Engineer: The target is a serine hydrolase from Actinoplanes, possibly just one domain of it: MIDSPRISAVTVPGIDGSGPGHWQTLLDADPTFLRIQPASWSDPVLDDWIAALDRAVAVADHPVLVAHSLGTLAVAHWAARPDRSPVAGALLVAIPDPAGPGFPTTAGTFREPPLTPLPFPSIVVASTNDPYDTEGVAAGYAEAWGSRFLDLGDVGHINTDAGYGEWPLAKTLIDSLHRSAG

The starting design is a 94-residue minibinder: GYLVIDSKNGELHLLGEDEVLKPLAKGIKSLAPDISAEEAEKAAKELLKQIEKLKDAKLEKIEDKKNEVAFKVSPSEDEPYLIVFRNAKSSSSN

The two are predicted to dock like this:
């Protein structure tokens, strides 16, 4: 492609994808952002989403992974694989509790993410009243993964319904993750 | 002032940049240590705008430690909650 910009970030939505008003979708307006392309958003299978991550990262240059909800678990599973391509870091937003009552029954292959340090810098952003994390497990995942941690308070699932379309802080954190990789 | 609160009892509150924005910028800097001070201040202004737009809330710094900064957010129509910035703990070399 003659005018293809270099991809520097890969967005990883949750189940059902991210709609037109979602902060990840607004970020994807930047031509250096690429959304993963799994076979199904509504019937998610872990191996399919890992393959979609592999394809997106393969066309990028040390990207920052930008994940929301179920996508955060996809990144954690992907990161534990020894044959993965290098990334600059990850922004991991609104981690759902895999043991929680709201966890999608169709996402069972995403349960039991590895709880070992991520091999790249990372930032977890959580919400105190996330309906998909009522027990507040995100802080423990951040500790296990070696992530820096931000709890934004009562901001729901940090999605369009919570008012998270325009989100300048996300861009600031993504830029910081690029710089820490060098 | 950044926020002026006009009380019906004549009480007036003025939140200056030093009382809100500097601690927010510090929290963001601890989370994103590789950004400049100017970038952290800009991000703090945008975070404050987002909190006010969504919640119509006041912020109060309640903790300022080396690895953690915390704010109490008091929305006009909801229960108070905390925003917490926490740096990753350094891995011990044993």
């Amino acid at each position: 492609m003659i005018d293809s910009p270099r991809i520097s970030a890969v967005t990883v939505p949750g189940i059902d994808g991210s709609g037109p008003g979602h902060w990840q979708t607004l970020l994807d307006a930047d031509p250096t952002f690429l959304r993963i392309q799994p076979a199904s958003w509504s019937d998610p299978v872990l191996d399919d989403w890992i393959a979609a991550l592999d394809r997106a990262v393969a066309v990028a240059d040390h990207p920052v992974l930008v994940a929301h909800s179920l996508g955060t678990l996809a990144v954690a599973h992907w990161a534990a694989r020894p044959d993965r391509s290098p990334v600059a870091g990850a922004l991991l937003v609104a981690i759902p509790d895999p043991a929680g009552p709201g966890f999608p029954t169709t996402a069972g292959t995403f349960r039991e993410p590895p709880l070992t340090p991520l091999p790249f810098p990372s930032i977890v952003v959580a919400s105190t009243n996330d309906p998909y994390d009522t027990e507040g497990v995100a802080a423990g995942y951040a500790e296990a993964w070696g992530s820096r941690f931000l709890d934004l308070g009562d901001v729901g699932h940090i999605n369009t319904d919570a008012g998270y379309g325009e989100w300048p802080l996300a861009k600031t954190l993504i830029d910081s993750l690029h710089r820490s990789a060098g | 002032g950044y926020l002026v609160i006009d009380s019906k009892n004549g009480e007036l509150h003025l939140l200056g940049e030093d009382e809100v924005l500097k601690p927010l910028a510090k929290g963001i800097k601890s989370l994103a240590p590789d950004i400049s001070a100017e970038e952290a201040e800009k991000a703090a202004k945008e975070l404050l705008k987002q909190i006010e737009k969504l919640k119509d809330a006041k912020l109060e710094k309640i903790e300022d430690k080396k690895n953690e900064v915390a704010f109490k957010v008091s929305p006009s129509e909801d229960e108070p909650y905390l925003i917490v910035f926490r740096n990753a703990k350094s891995s011990s070399s044993n």

How does it sit?

Analyst: All structures and binding effects here are computed predictions, not measurements. Residues numbered above 94 always belong to the target. The binder's fifth strand pairs with a target strand, V84 and R86 making backbone hydrogen bonds to D151 and F149. L31, on the first helix, rests among target I123, R148, F149, L150 and L173. The second helix runs past target P168, T172 and R179.

Engineer: The first round is A32N+I83L. Loop residue A32 grazes target R148, L173 and S176, and strand residue I83 leans on L152. In which direction does this push predicted binding?

Analyst: Downward, with no reliable pose. Asparagine may be too polar beside L173, or leucine may fit differently, but the two can't be separated.

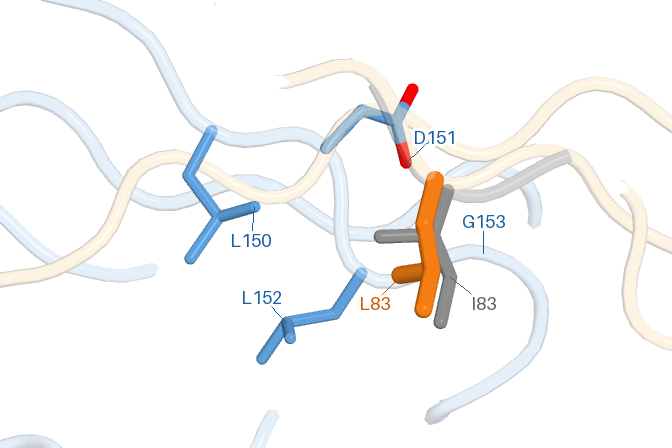
I83L overlaid on the earlier pose near target L150 to G153, with the old side chain gray, the new one orange and the target blue. Dashes in these pictures mark polar contacts in a single prediction; only those that persist from model to model count as bonds in the text.

Engineer: Next is D34N+E39M. Loop residue D34 touches target S180, and E39, on the second helix, forms a salt bridge with R179. Is it a predicted improvement or regression?

Analyst: A regression, and the placement is uncertain. Both mutations remove negative charge near that arginine, which could explain it.

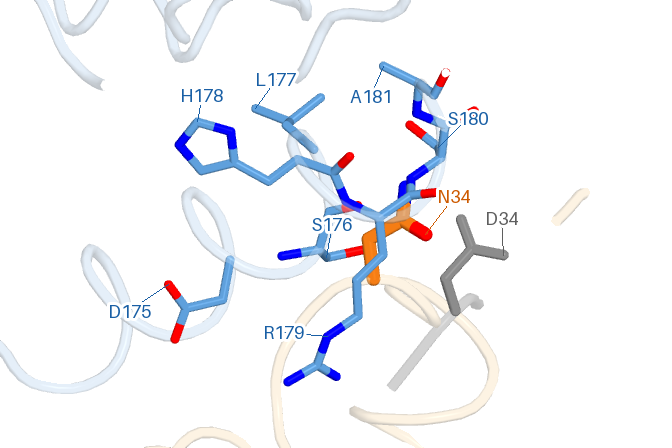
D34N overlaid on the earlier pose, beside target D175 to A181.

Engineer: In S7L+L82T, S7 on the first strand has no lasting target contact, while L82 on the pairing strand brushes target T128 and D151 to G153. Is modelled binding better?

Analyst: Not better; about the same, so the starting design stays. T82 makes a backbone hydrogen bond with G153, and D34 gains contacts with R179 and the S180 backbone. L7 stays off the interface. Extra contacts evidently needn't bring a gain.

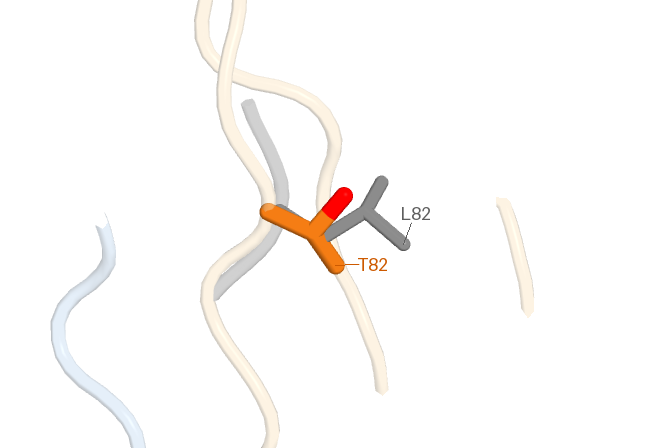
L82T, with no target residue close enough to draw.

Engineer: A32N+Y81F changes that loop alanine along with Y81, which lies against target G153 and D154. How does it look for predicted binding?

Analyst: Poor; binding deteriorates and no dependable pose emerges. Both variants with N32 have lost ground, which casts suspicion on the asparagine.

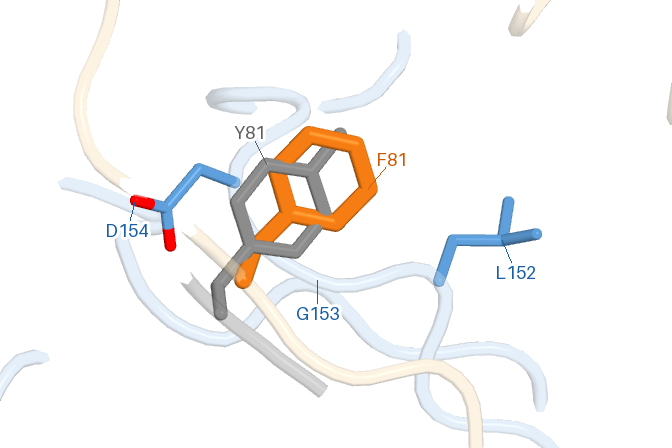
Y81F overlaid on the earlier pose, near target L152, G153 and D154.

Engineer: Y81F+L82K changes neighbors on the pairing strand, one against target G153 and D154, the other only skimming the surface. Is it a computed improvement?

Analyst: Yes, and it becomes the best design so far. F81 keeps the tyrosine's contacts, so the hydroxyl seems dispensable and N32 looks the likelier problem last round. K82 makes a backbone hydrogen bond with G153, while L31 loses F149. T82 made that bond without a gain, so the bond alone doesn't explain this.

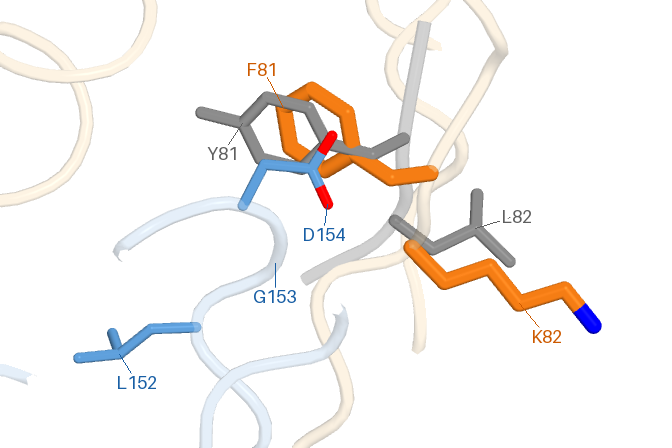
Y81F+L82K beside target L152, G153 and D154.

Engineer: On that new base comes P33A+A88L, both in loops. P33 lightly touches target R148 and S176, and A88 sits against R148. Which way does predicted binding move?

Analyst: Sharply downward, without a trustworthy pose. Losing proline may loosen the loop, or leucine may crowd R148.

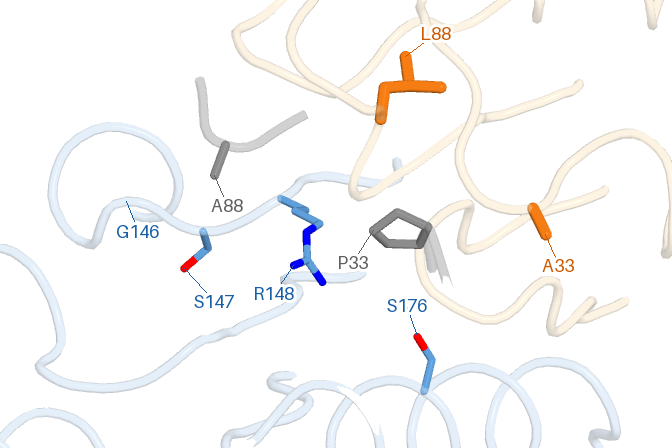
P33A+A88L overlaid on the earlier pose, near target G146, S147, R148 and S176.

Engineer: E39L+I83L alters the salt bridge partner of target R179 and the residue against L152. Improvement or regression in the prediction?

Analyst: A large regression, with the pose unresolved. Both hydrophobic replacements of E39 have come in losing variants, suggesting its charge matters, though L83 could contribute here.

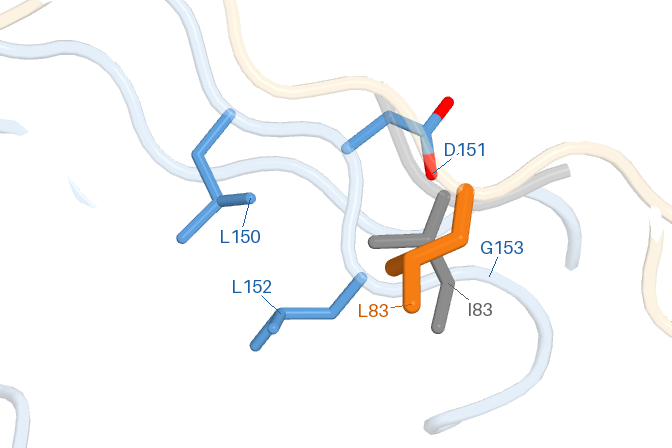
I83L overlaid on the earlier pose, near target L150 to G153.

Engineer: In A32I+E46N, A32 just reaches target L173 and S176, and E46, on the second helix, just reaches P168. Is predicted binding better?

Analyst: Far better, making this the best design so far. I32 settles against S176 and N46 against P168. Elsewhere Q50 gains W167, I51 gains L152 and N87 gains R148, while L31 loses L173. Isoleucine may fill space alanine left empty, and a shorter, neutral side chain may suit the proline, but neither can take sole credit.

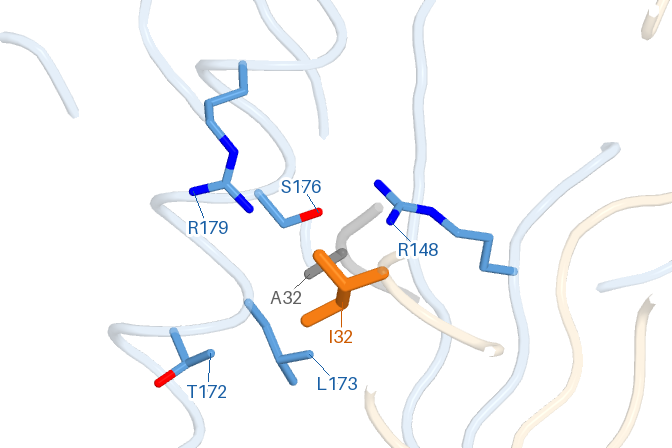
A32I near target R148, T172, L173, S176 and R179.

Engineer: From there, D34N+I83T. D34 now has a salt bridge with target R179, and I83 only grazes D151 and L152. How does modelled binding look?

Analyst: Very poor, with no convincing pose. Asparagine can't keep the salt bridge, and threonine offers L152 less hydrophobic surface. Either could be responsible.

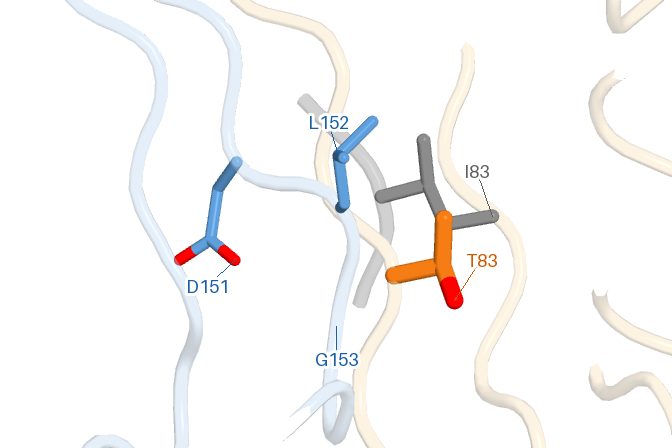
I83T near target D151, L152 and G153.

Engineer: In L31Q+N46I, L31 lies against target R148 and L150 and hydrogen-bonds to R148 through its backbone, while N46 meets P168. Is that a predicted improvement?

Analyst: No, a large regression, with placement in doubt. Glutamine puts a polar group beside L150, a plausible cost, though I46 may also fit badly.

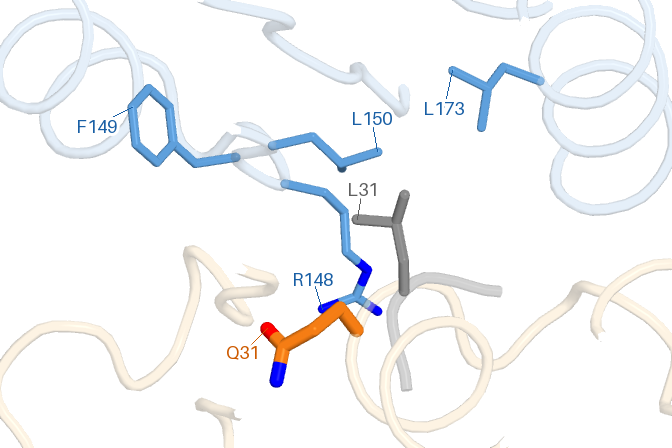
L31Q near target R148, F149, L150 and L173.

Engineer: L31R+Q50M changes the same leucine plus Q50, on the second helix, which hydrogen-bonds to the target G163 backbone and lies against Y164 and W167. Where does predicted binding go?

Analyst: Steeply downward, and no pose is credible. R31 brings positive charge near R148, and methionine lacks glutamine's hydrogen-bonding amide. Both L31 results fit a preference for a hydrophobic side chain, without isolating it.

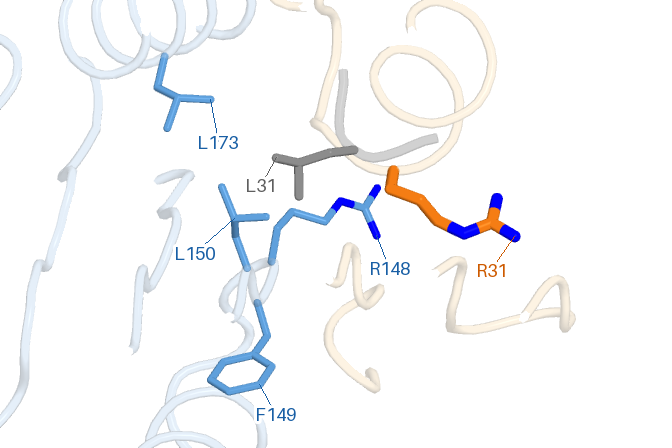
L31R near target R148, F149, L150 and L173.

Engineer: Q50Y+I51Y replaces that glutamine and the next loop residue, which contacts target L152 and V155. Computed improvement or regression?

Analyst: A large regression, lacking a settled pose. Two adjacent rings may be too bulky here, and the Q50 amide is gone again.

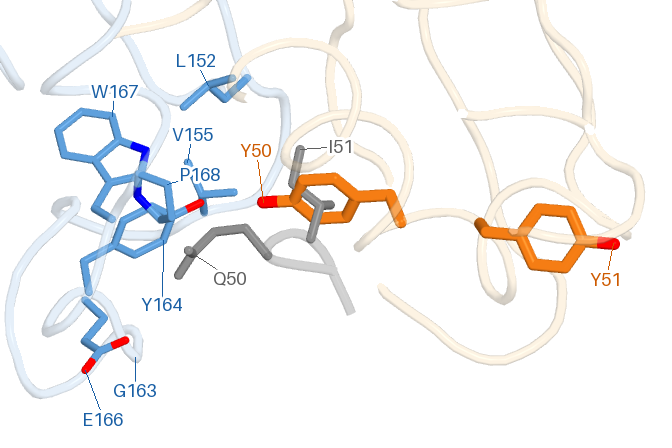
Q50Y+I51Y overlaid on the earlier pose, near target L152, V155, Y164 and W167.

Engineer: I32A+Q50H shrinks the residue against target S176 and changes the one at G163, Y164 and W167. Is expected binding better?

Analyst: No, much worse, with an unreliable pose. Alanine undoes part of the earlier winning pair, and histidine, although it can hydrogen-bond, may not match glutamine's reach.

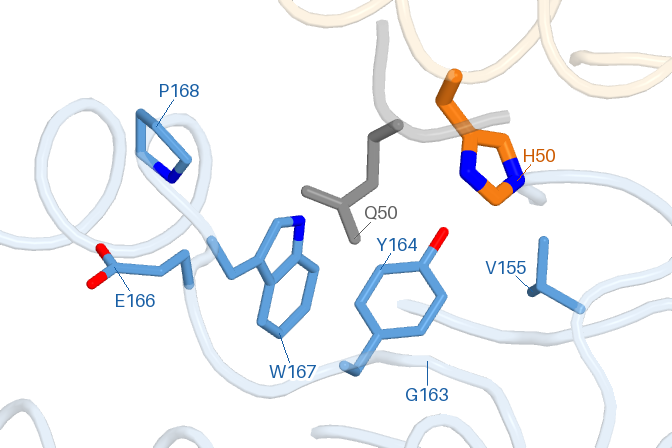
Q50H near target G163, Y164, E166 and W167.

Engineer: I83L+F85Y sits on the pairing strand, where I83 skims target D151 and L152, and F85 rests on L150. How does the prediction look?

Analyst: Very poor; binding drops and the pose is unclear. A hydroxyl may be unwelcome beside L150, but the share due to L83 is unknown.

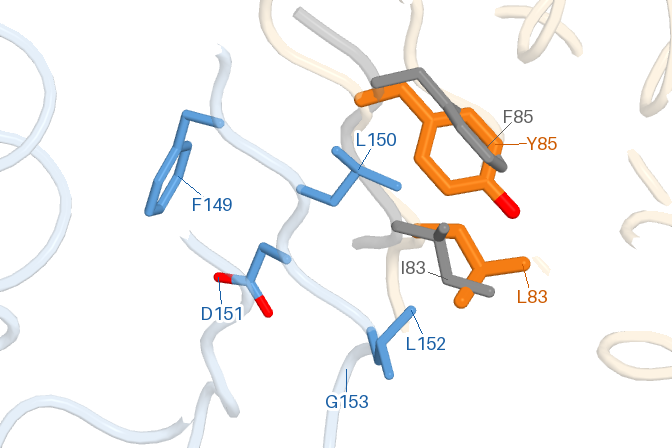
I83L+F85Y along target F149 to G153.

Engineer: I83R+V84Y changes that isoleucine and V84, which touches target D151 and pairs with its backbone. Is it a modelled improvement?

Analyst: No, a large regression with no firm pose. Arginine puts charge by L152, and losing two beta-branched residues might weaken the strand.

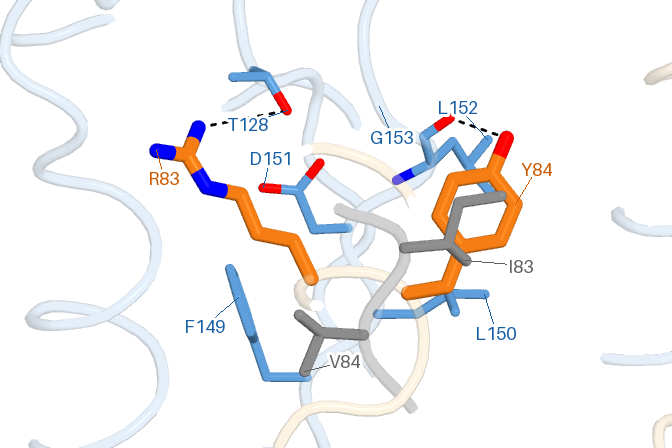
I83R+V84Y near target T128 and F149 to G153.

Engineer: In I51R+I83L, I51 contacts target L152 and V155, and I83 has its slight contact with D151 and L152. In which direction does this push predicted binding?

Analyst: Upward, giving a new best design so far. R51 keeps the V155 contact, hydrogen-bonds to the L152 backbone and forms a salt bridge with D154. L83 lies against L152. Arginine's long chain and charged tip plausibly suit this mixed surface. L83 appeared in three losing variants, so their other mutations may have been responsible, or leucine may work only in this setting.

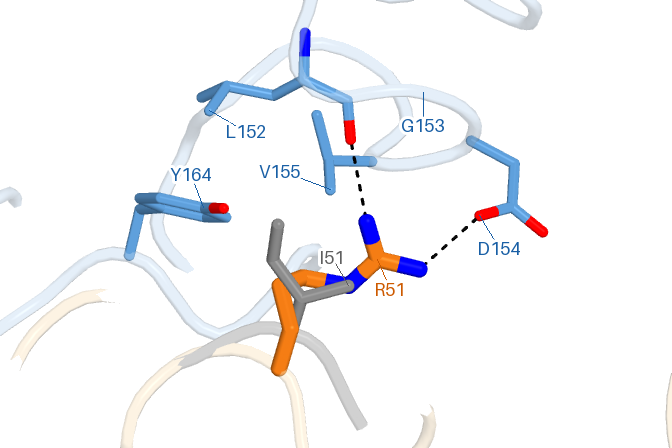
I51R near target L152 to V155 and Y164.

Engineer: On that design comes I32N+K61L. I32 rests on target S176, and K61, on the third strand, has no consistent target contact. Predicted improvement or regression?

Analyst: A large regression, without a dependable pose. K61 is off the interface, so N32 is the likelier cause, although an effect on the fold is possible.

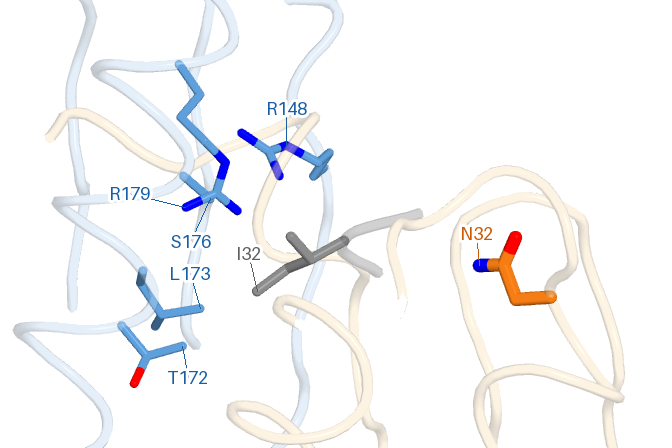
I32N overlaid on the earlier pose, near target L173 and S176.

Engineer: I32N+E41K pairs the same change at target S176 with one at E41, a second-helix residue with no regular target contact. Is computed binding better?

Analyst: No, far worse, and the pose is again uncertain. N32 has lost ground with four different partners, strongly suggesting that asparagine doesn't suit this spot.

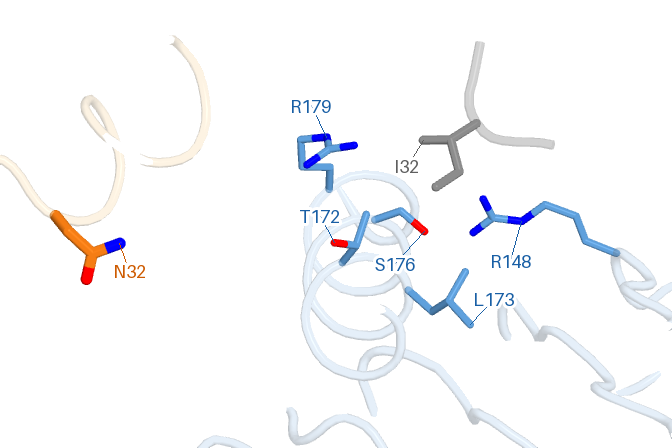
I32N overlaid on the earlier pose, beside target R148, T172, L173, S176 and R179.

Engineer: Which design comes out best overall?

Analyst: The one carrying A32I+E46N+I51R+Y81F+L82K+I83L. It is predicted to bind far better than the start, with a confidently modelled interface. Its sequence is: GYLVIDSKNGELHLLGEDEVLKPLAKGIKSLIPDISAEEAEKAAKNLLKQREKLKDAKLEKIEDKKNEVAFKVSPSEDEPFKLVFRNAKSSSSN

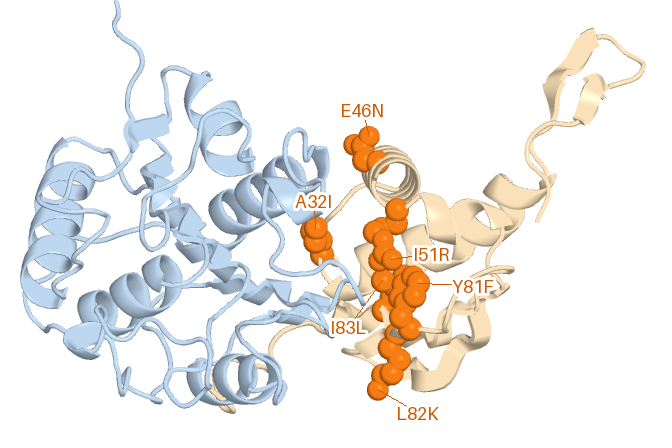
The final complex, with the target pale blue, the binder pale orange and side chains that differ from the start as orange spheres.

Engineer: What does this target want from a binder?

Analyst: The predictions favor a strand whose backbone pairs with target F149, D151 and G153 through binder positions 86, 84 and 82, with hydrophobic F85 and L83 covering L150 and L152, and F81 over G153 and D154. They also favor hydrophobic L31 by R148 and L150, I32 against S176, neutral N46 at P168, and Q50 bonding to the G163 and E166 backbones beside Y164 and W167. Charges should be complementary: D34 faces target R179, while R51 and K53 face D154.

Since mutations came in pairs, the cautions are inferences. The clearest is to avoid asparagine at 32. The predictions also discourage polar or charged side chains at 31 and 83, replacing Q50, tyrosine at 84 or 85, and removing the acids near target R179.